Engineer: The target is a bacterial CSD domain-containing protein, with this sequence: MASGTIKTKTEKGFGFITVPGSADVFFHNSACNGQYDNMNVGDTVTFDIVKGDKGPKAENVVAG

The starting antibody Fv, numbered sequentially along each chain, is: VH: QVQLVQSGAEVKKPGSSVKVSCKASGGSLDNSIIGWVRQAPGQGLEWVGSVMPEAGLTNYARKFQGRVTITADKSSNIAYMELTSLRFEDTAVYYCARRPFILNLDAGELYFGPIDVWGQGTTVTVSS VL: QSALTQPPSASGSPGQSVTISCTGTYNDVELLDLLSWYQQHAGKVPKLMIFEVSKRPSGVPDRFSGSKSGNTASLTVSGLQAEDEADYYCSSPLDFYSNLVFGGGTKLTVL

In silico complex, binder last:
Amino acid sequence: MASGTIKTKTEKGFGFITVPGSADVFFHNSACNGQYDNMNVGDTVTFDIVKGDKGPKAENVVAG
Amino acid sequence: QVQLVQSGAEVKKPGSSVKVSCKASGGSLDNSIIGWVRQAPGQGLEWVGSVMPEAGLTNYARKFQGRVTITADKSSNIAYMELTSLRFEDTAVYYCARRPFILNLDAGELYFGPIDVWGQGTTVTVSS
Amino acid sequence: QSALTQPPSASGSPGQSVTISCTGTYNDVELLDLLSWYQQHAGKVPKLMIFEVSKRPSGVPDRFSGSKSGNTASLTVSGLQAEDEADYYCSSPLDFYSNLVFGGGTKLTVL
């Protein structure tokens, strides 16, 4: 379980989470349990970091 | 295939700023990261930073943090690099460079490719 | 900013093979799987020759090949020709989503 802030979102359904002291973490709307469109840049989120084929990604992304 | 066309050569004084443009033609900045690479006379290639126009995501090499701003205008397909507080050692050819990205929707993953297109370069000379 | 080490020069005679190394010392080993090679003739813009260690983009002759063992990538130029005389740079991501790093470059001379 990690915590960070939504840094960017795109209309293509992906974005990046900034994590203090770490590289930004990619997330896709499929990891947000249907809440991607209700999340905003600047929101604090919690998530799991998992290894994808092309690098780390966030899963189970939840606002608050 | 997209081509990258850069603005013309610049001669600047120390302490001033330069803004170099990079226009995509024959394609768009969709699915792209626009990076900037410089090469001082007789030296190797050095990464400056990048922008992902679709996300507004910028990243700058530590050496340039605080002096560089990289932007993009998706509607015009132009990216810009502005370097401030110029020094003599900033004299170089500045290239813009495209990296494609691919979103794998089934896996929910993002792949950043290599530099596959280079601009022609913009010579910036810092001279008193 | 460089975490990639290349020899400053390499040479060979026409028809021979030459291998240029690129060793990562501080990178995540998996980032080296995303390593690329660029060729730059004097006064020209760089050109992508190899990506993802061993893949050739369309239009690059198959006498250019790439490989990796551990944290060292290699570019091999077989059947060396005069026009192969150029500077060669390896490059890999510093992380999976942002900045690149370049090796210091290798000047290949055809004797």

Analyst: All structures here come from modelling, and the effects on binding are computed from them rather than measured.

Engineer: What happens with light-chain Y97M, in CDR-L3?

Analyst: Computed binding holds steady. The tyrosine lies against target F16, F26 and P56 and hydrogen-bonds to the P56 backbone, whereas methionine keeps only F16. The contacts don't explain why that loss costs nothing apparent. The starting design remains the baseline.

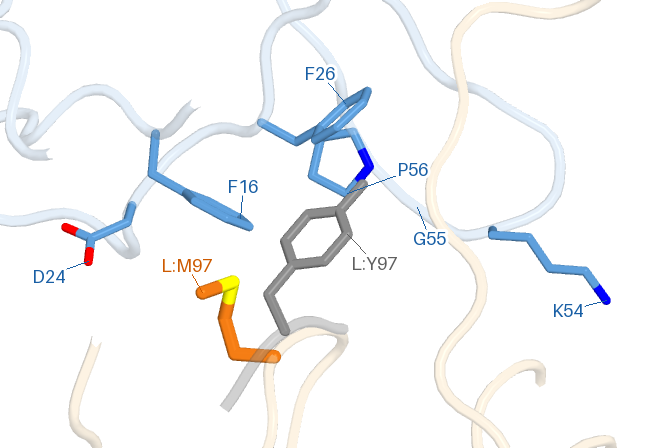
Light-chain Y97M near target F16, F26 and P56, with the old side chain gray, the new one orange and target residues blue. Throughout, dashed lines are the polar contacts of just the one model drawn; a bond that most other predictions lack is treated as absent in the text.

Engineer: How does heavy-chain L103V, in CDR-H3, fare?

Analyst: There is no real change in computed binding. Leucine reaches target F14, F26 and H28, and the shorter valine reaches only F14. Heavy-chain L105 moves against H28, which may compensate. The baseline stays.

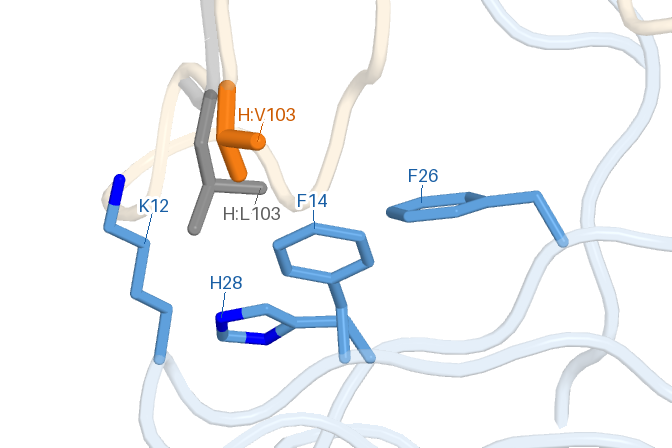
Heavy-chain L103V with target F14, F26 and H28.

Engineer: And light-chain F96E, in CDR-L3?

Analyst: Computed binding goes down, so the mutation is dropped. The phenylalanine ring rests along target K54, G55 and P56, but glutamate touches only P56. Although heavy-chain L105 gains contact with target H28, a charged group is probably a poor substitute for that broad nonpolar face.

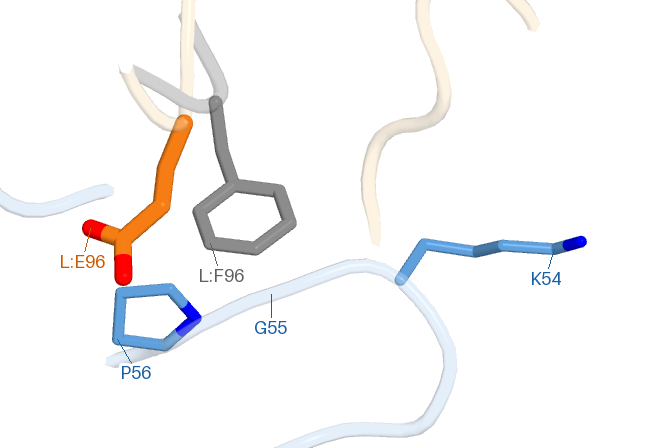
Light-chain F96E beside target K54, G55 and P56.

Engineer: What does heavy-chain A107I do in CDR-H3?

Analyst: It leaves computed binding about level, and alanine stays. Both residues hydrogen-bond to target K57 through their own backbone, and the larger side chain adds no contact.

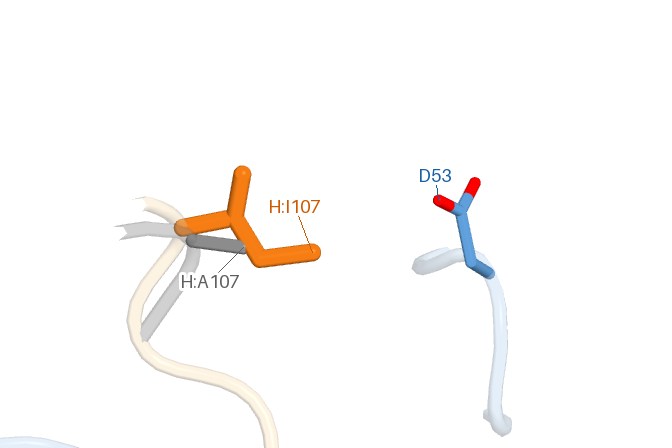
Heavy-chain A107I near target D53.

Engineer: What about light-chain F96R?

Analyst: Computed binding is much the same, so phenylalanine remains. Arginine still lies along target K54 and G55, though it loses P56, and light-chain Y97 loses its hydrogen bond to that proline's backbone. Arginine's long stem and flat tip may stand in for the ring.

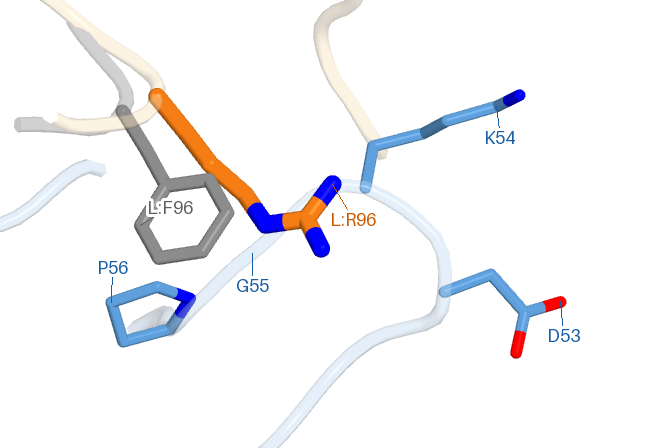
Light-chain F96R with target D53, K54, G55 and P56.

Engineer: How does heavy-chain A107V compare?

Analyst: This candidate matches the baseline in computed binding and is not kept. The backbone hydrogen bond to target K57 survives again, suggesting that the loop's path matters more here than the side chain.

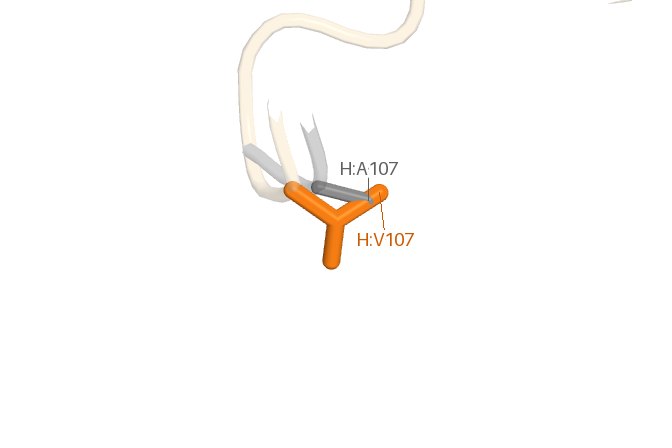
Heavy-chain A107V, with no target residue near enough to draw.

Engineer: What comes of light-chain F96N?

Analyst: Computed binding goes down, and the baseline stands. Asparagine leaves target K54, G55 and P56 and meets A23 instead. Light-chain Y97 gains target G55 but loses F16, F26 and its hydrogen bond to P56, while light-chain D28 forms a salt bridge with target K51. Like glutamate, asparagine gives up K54 and G55, so covering that pair may be what counts.

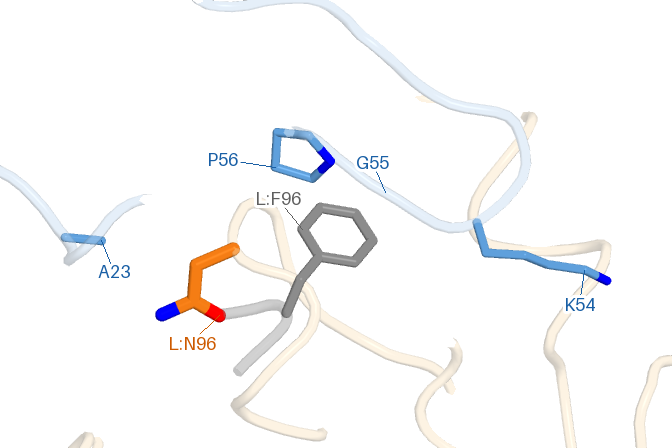
Light-chain F96N with target A23, K54, G55 and P56.

Engineer: And light-chain Y97V?

Analyst: Computed binding hardly moves, and tyrosine is retained. Valine gives up all the tyrosine's contacts and touches target D24 instead. As with methionine, the contacts don't account for this tolerance, but the position seems less essential than it looks.

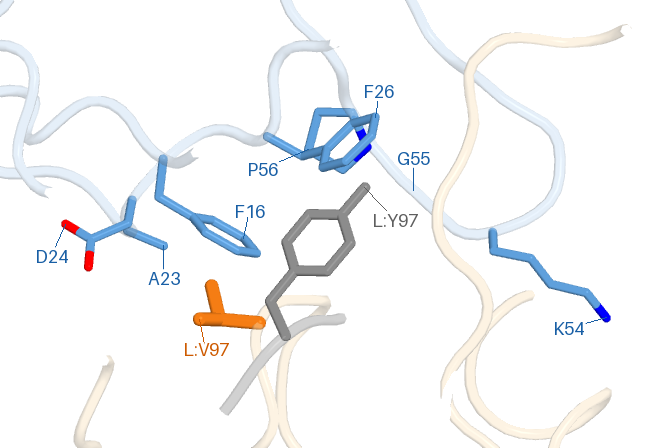
Light-chain Y97V among target F16, D24, F26 and P56.

Engineer: What is the effect of light-chain D95N, also in CDR-L3?

Analyst: Computed binding goes up, and this candidate becomes the baseline. Aspartate only grazes target A23, while asparagine settles against it. Heavy-chain F112 now meets target F16, light-chain Y97 reaches target G55, and heavy-chain E109 no longer has a close like-charge encounter with target D53. The two side chains are similar in size, so removing the charge plausibly lets the loop sit better against the nonpolar alanine.

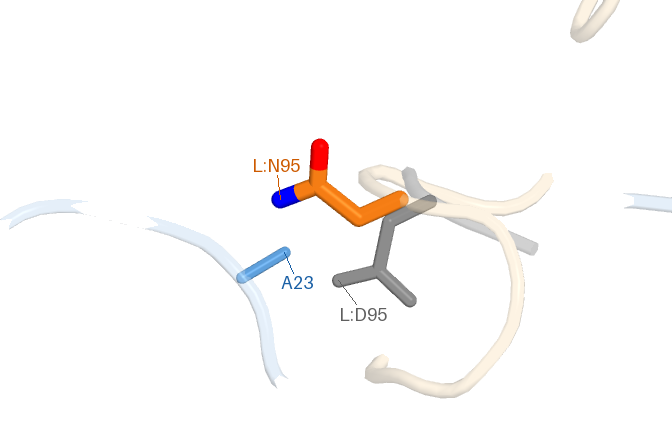
Light-chain D95N beside target A23.

Engineer: How about heavy-chain E54D, in CDR-H2?

Analyst: No appreciable shift in computed binding follows, so glutamate stays. Either acid lies against target K12 and forms a salt bridge with it. Heavy-chain D30 also pairs with that lysine in this candidate, without evident benefit.

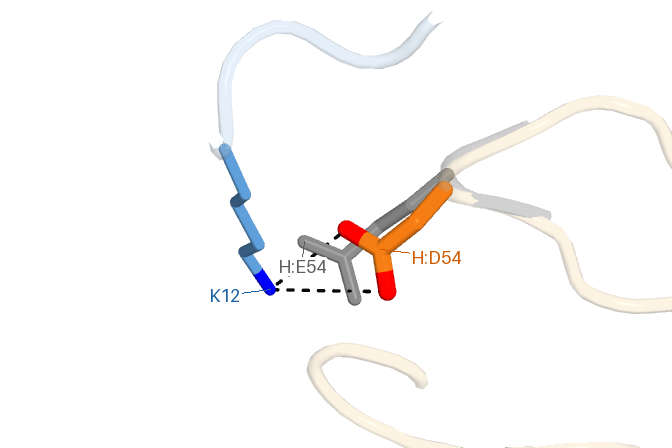
Heavy-chain E54D beside target K12.

Engineer: What happens with heavy-chain E109M, in CDR-H3?

Analyst: Down goes computed binding, and the mutation is discarded. Glutamate touches target G52 and K57, forms a salt bridge with K57 and hydrogen-bonds to the D53 backbone. Methionine lies against G52 and D53 but makes neither polar link, which likely explains the drop. A new contact between heavy-chain L105 and target H28 doesn't rescue it.

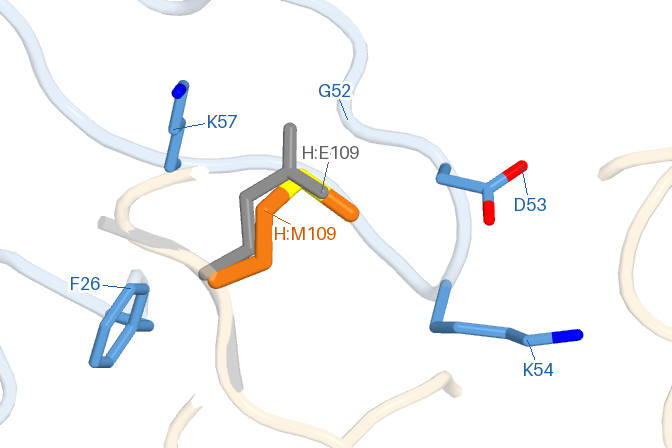
Heavy-chain E109M with target G52, D53 and K57.

Engineer: And light-chain N95I?

Analyst: Computed binding stays about even, so asparagine carries on. Isoleucine also rests against target A23, fitting the idea that a neutral side chain matters more than an amide. Elsewhere, heavy-chain M52 loses target F16, and heavy-chain E109 again approaches the like charge of target D53.

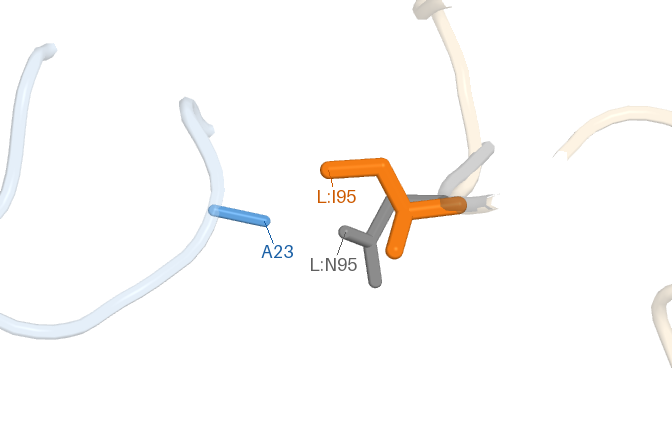
Light-chain N95I beside target A23.

Engineer: How does heavy-chain E109L do?

Analyst: With leucine, computed binding goes down, and the baseline keeps glutamate. Leucine touches target K57 but loses G52, the salt bridge and the hydrogen bond to the D53 backbone. Since methionine fares similarly, nonpolar contact apparently cannot replace those polar links.

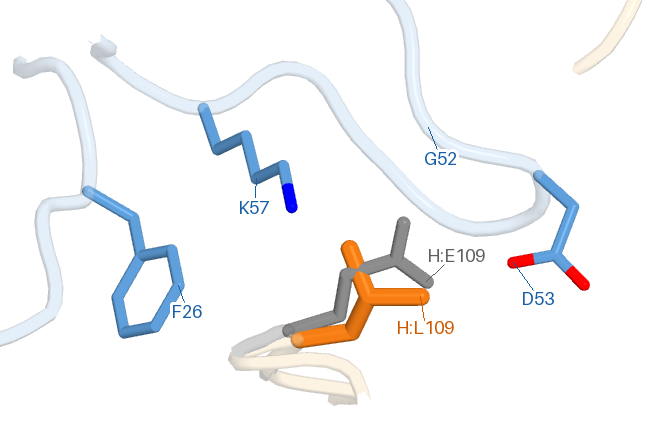
Heavy-chain E109L with target G52, D53 and K57.

Engineer: What does heavy-chain L105D bring in CDR-H3?

Analyst: It sends computed binding up, giving a new baseline that also carries light-chain D95N. Leucine merely brushes target H28, whereas aspartate hydrogen-bonds to it. Heavy-chain L103 trades target H28 for K12, heavy-chain M52 loses target F16, and heavy-chain E109 comes against target D53 despite their like charges. The new bond is the likeliest reason for the gain, as a carboxylate is a good acceptor for a histidine ring's NH.

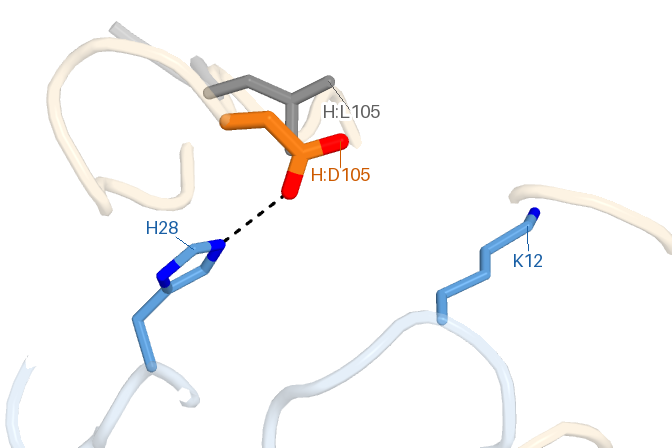
Heavy-chain L105D with target K12 and H28.

Engineer: What about heavy-chain Y111H, in the same loop?

Analyst: Computed binding is essentially unchanged, and tyrosine stays. Both rings lie against target K54, so the smaller one seems to offer the lysine enough flat surface.

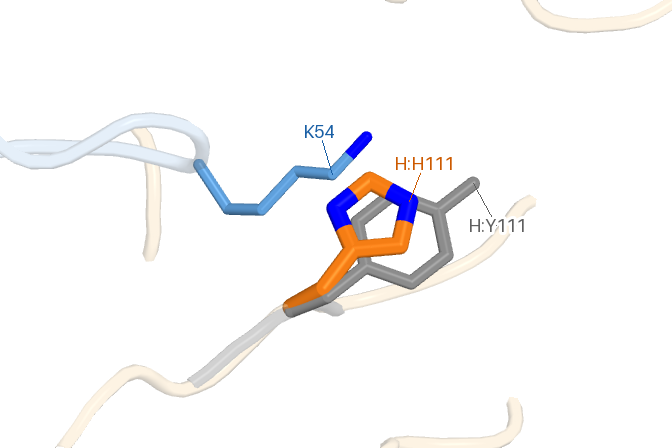
Heavy-chain Y111H beside target K54.

Engineer: And light-chain F96Y?

Analyst: It ties with the baseline in computed binding and is not adopted. Tyrosine covers target K54, G55 and P56 just as phenylalanine does, and its hydroxyl adds no hydrogen bond to the target.

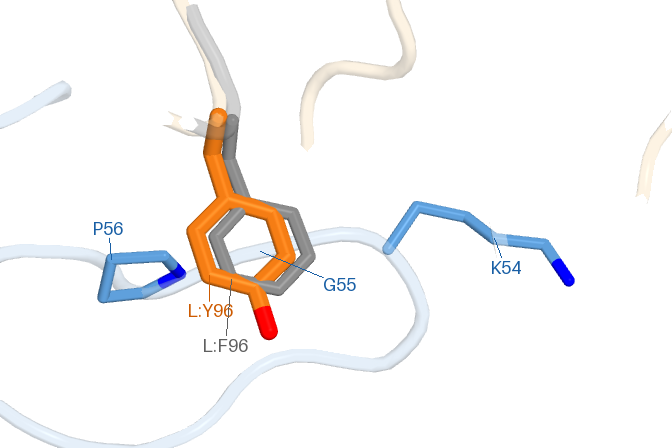
Light-chain F96Y along target K54, G55 and P56.

Engineer: How does heavy-chain E54D fare on the current baseline?

Analyst: Once more, computed binding stays put, and glutamate remains. Aspartate preserves the contact and salt bridge with target K12. Heavy-chain D30 pairs with that lysine too, and heavy-chain M52 regains target F16, but the positive heavy-chain K74 comes close to target K12, perhaps offsetting those gains.

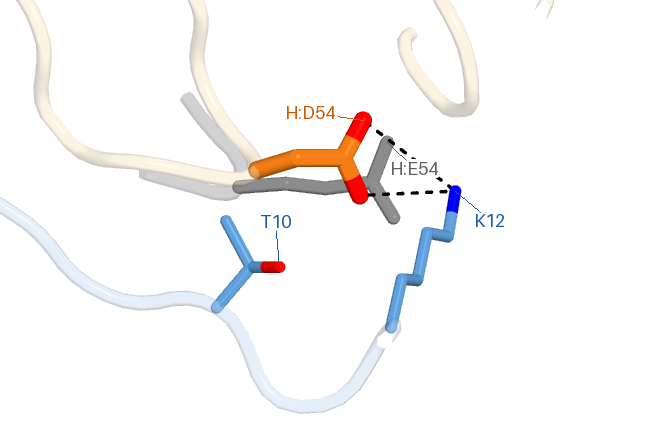
Heavy-chain E54D with target T10 and K12.

Engineer: What happens with light-chain L34F, in CDR-L1?

Analyst: The change in computed binding is negligible, so leucine stays. Phenylalanine turns a glancing touch on target K54 into fuller contact. Light-chain Y97 gains a hydrogen bond to the target K54 backbone, and heavy-chain D105 sits more snugly against target H28. However, heavy-chain L103 loses target F26, and these shifts may cancel.

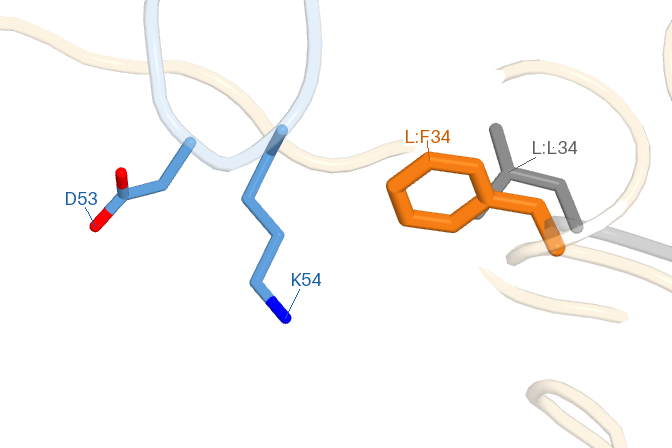
Light-chain L34F near target D53 and K54.

Engineer: Which design comes out best overall?

Analyst: The one with light-chain D95N and heavy-chain L105D. Its computed binding is far above that of the starting design, and its interface is predicted with confidence. Its sequence is: VH: QVQLVQSGAEVKKPGSSVKVSCKASGGSLDNSIIGWVRQAPGQGLEWVGSVMPEAGLTNYARKFQGRVTITADKSSNIAYMELTSLRFEDTAVYYCARRPFILNDDAGELYFGPIDVWGQGTTVTVSS VL: QSALTQPPSASGSPGQSVTISCTGTYNDVELLDLLSWYQQHAGKVPKLMIFEVSKRPSGVPDRFSGSKSGNTASLTVSGLQAEDEADYYCSSPLNFYSNLVFGGGTKLTVL

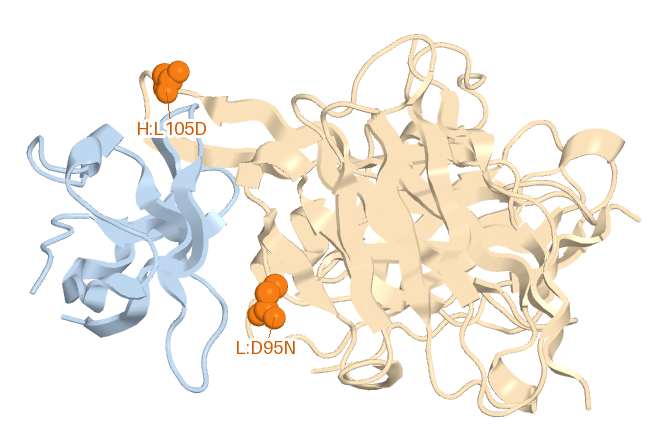
The whole final complex, with the target pale blue, the binder pale orange and side chains that differ from the start as orange spheres.

Engineer: So what does this target want from a binder?

Analyst: The predictions favor a nonpolar center ringed by polar partners. Target F14, F16 and F26 are covered by heavy-chain M52, L57, F101, L103, L110 and F112, along with light-chain Y97. Of these, only heavy-chain 103 and light-chain 97 are varied here, and both tolerate smaller nonpolar residues.

Around that center, they favor glutamate at heavy-chain 109 for target K57 and the D53 backbone, and aspartate at heavy-chain 105 for target H28. Either acid serves at heavy-chain 54 for target K12, and either ring tried at heavy-chain 111 suits target K54. Light-chain 95 does better with a neutral residue against target A23, and light-chain 96 with phenylalanine, tyrosine or arginine along target K54 and G55.

The things to avoid, by these predictions, are nonpolar replacements at heavy-chain 109, aspartate at light-chain 95, and glutamate or asparagine at light-chain 96. Extra bulk at heavy-chain 107 or light-chain 34 brings no computed gain.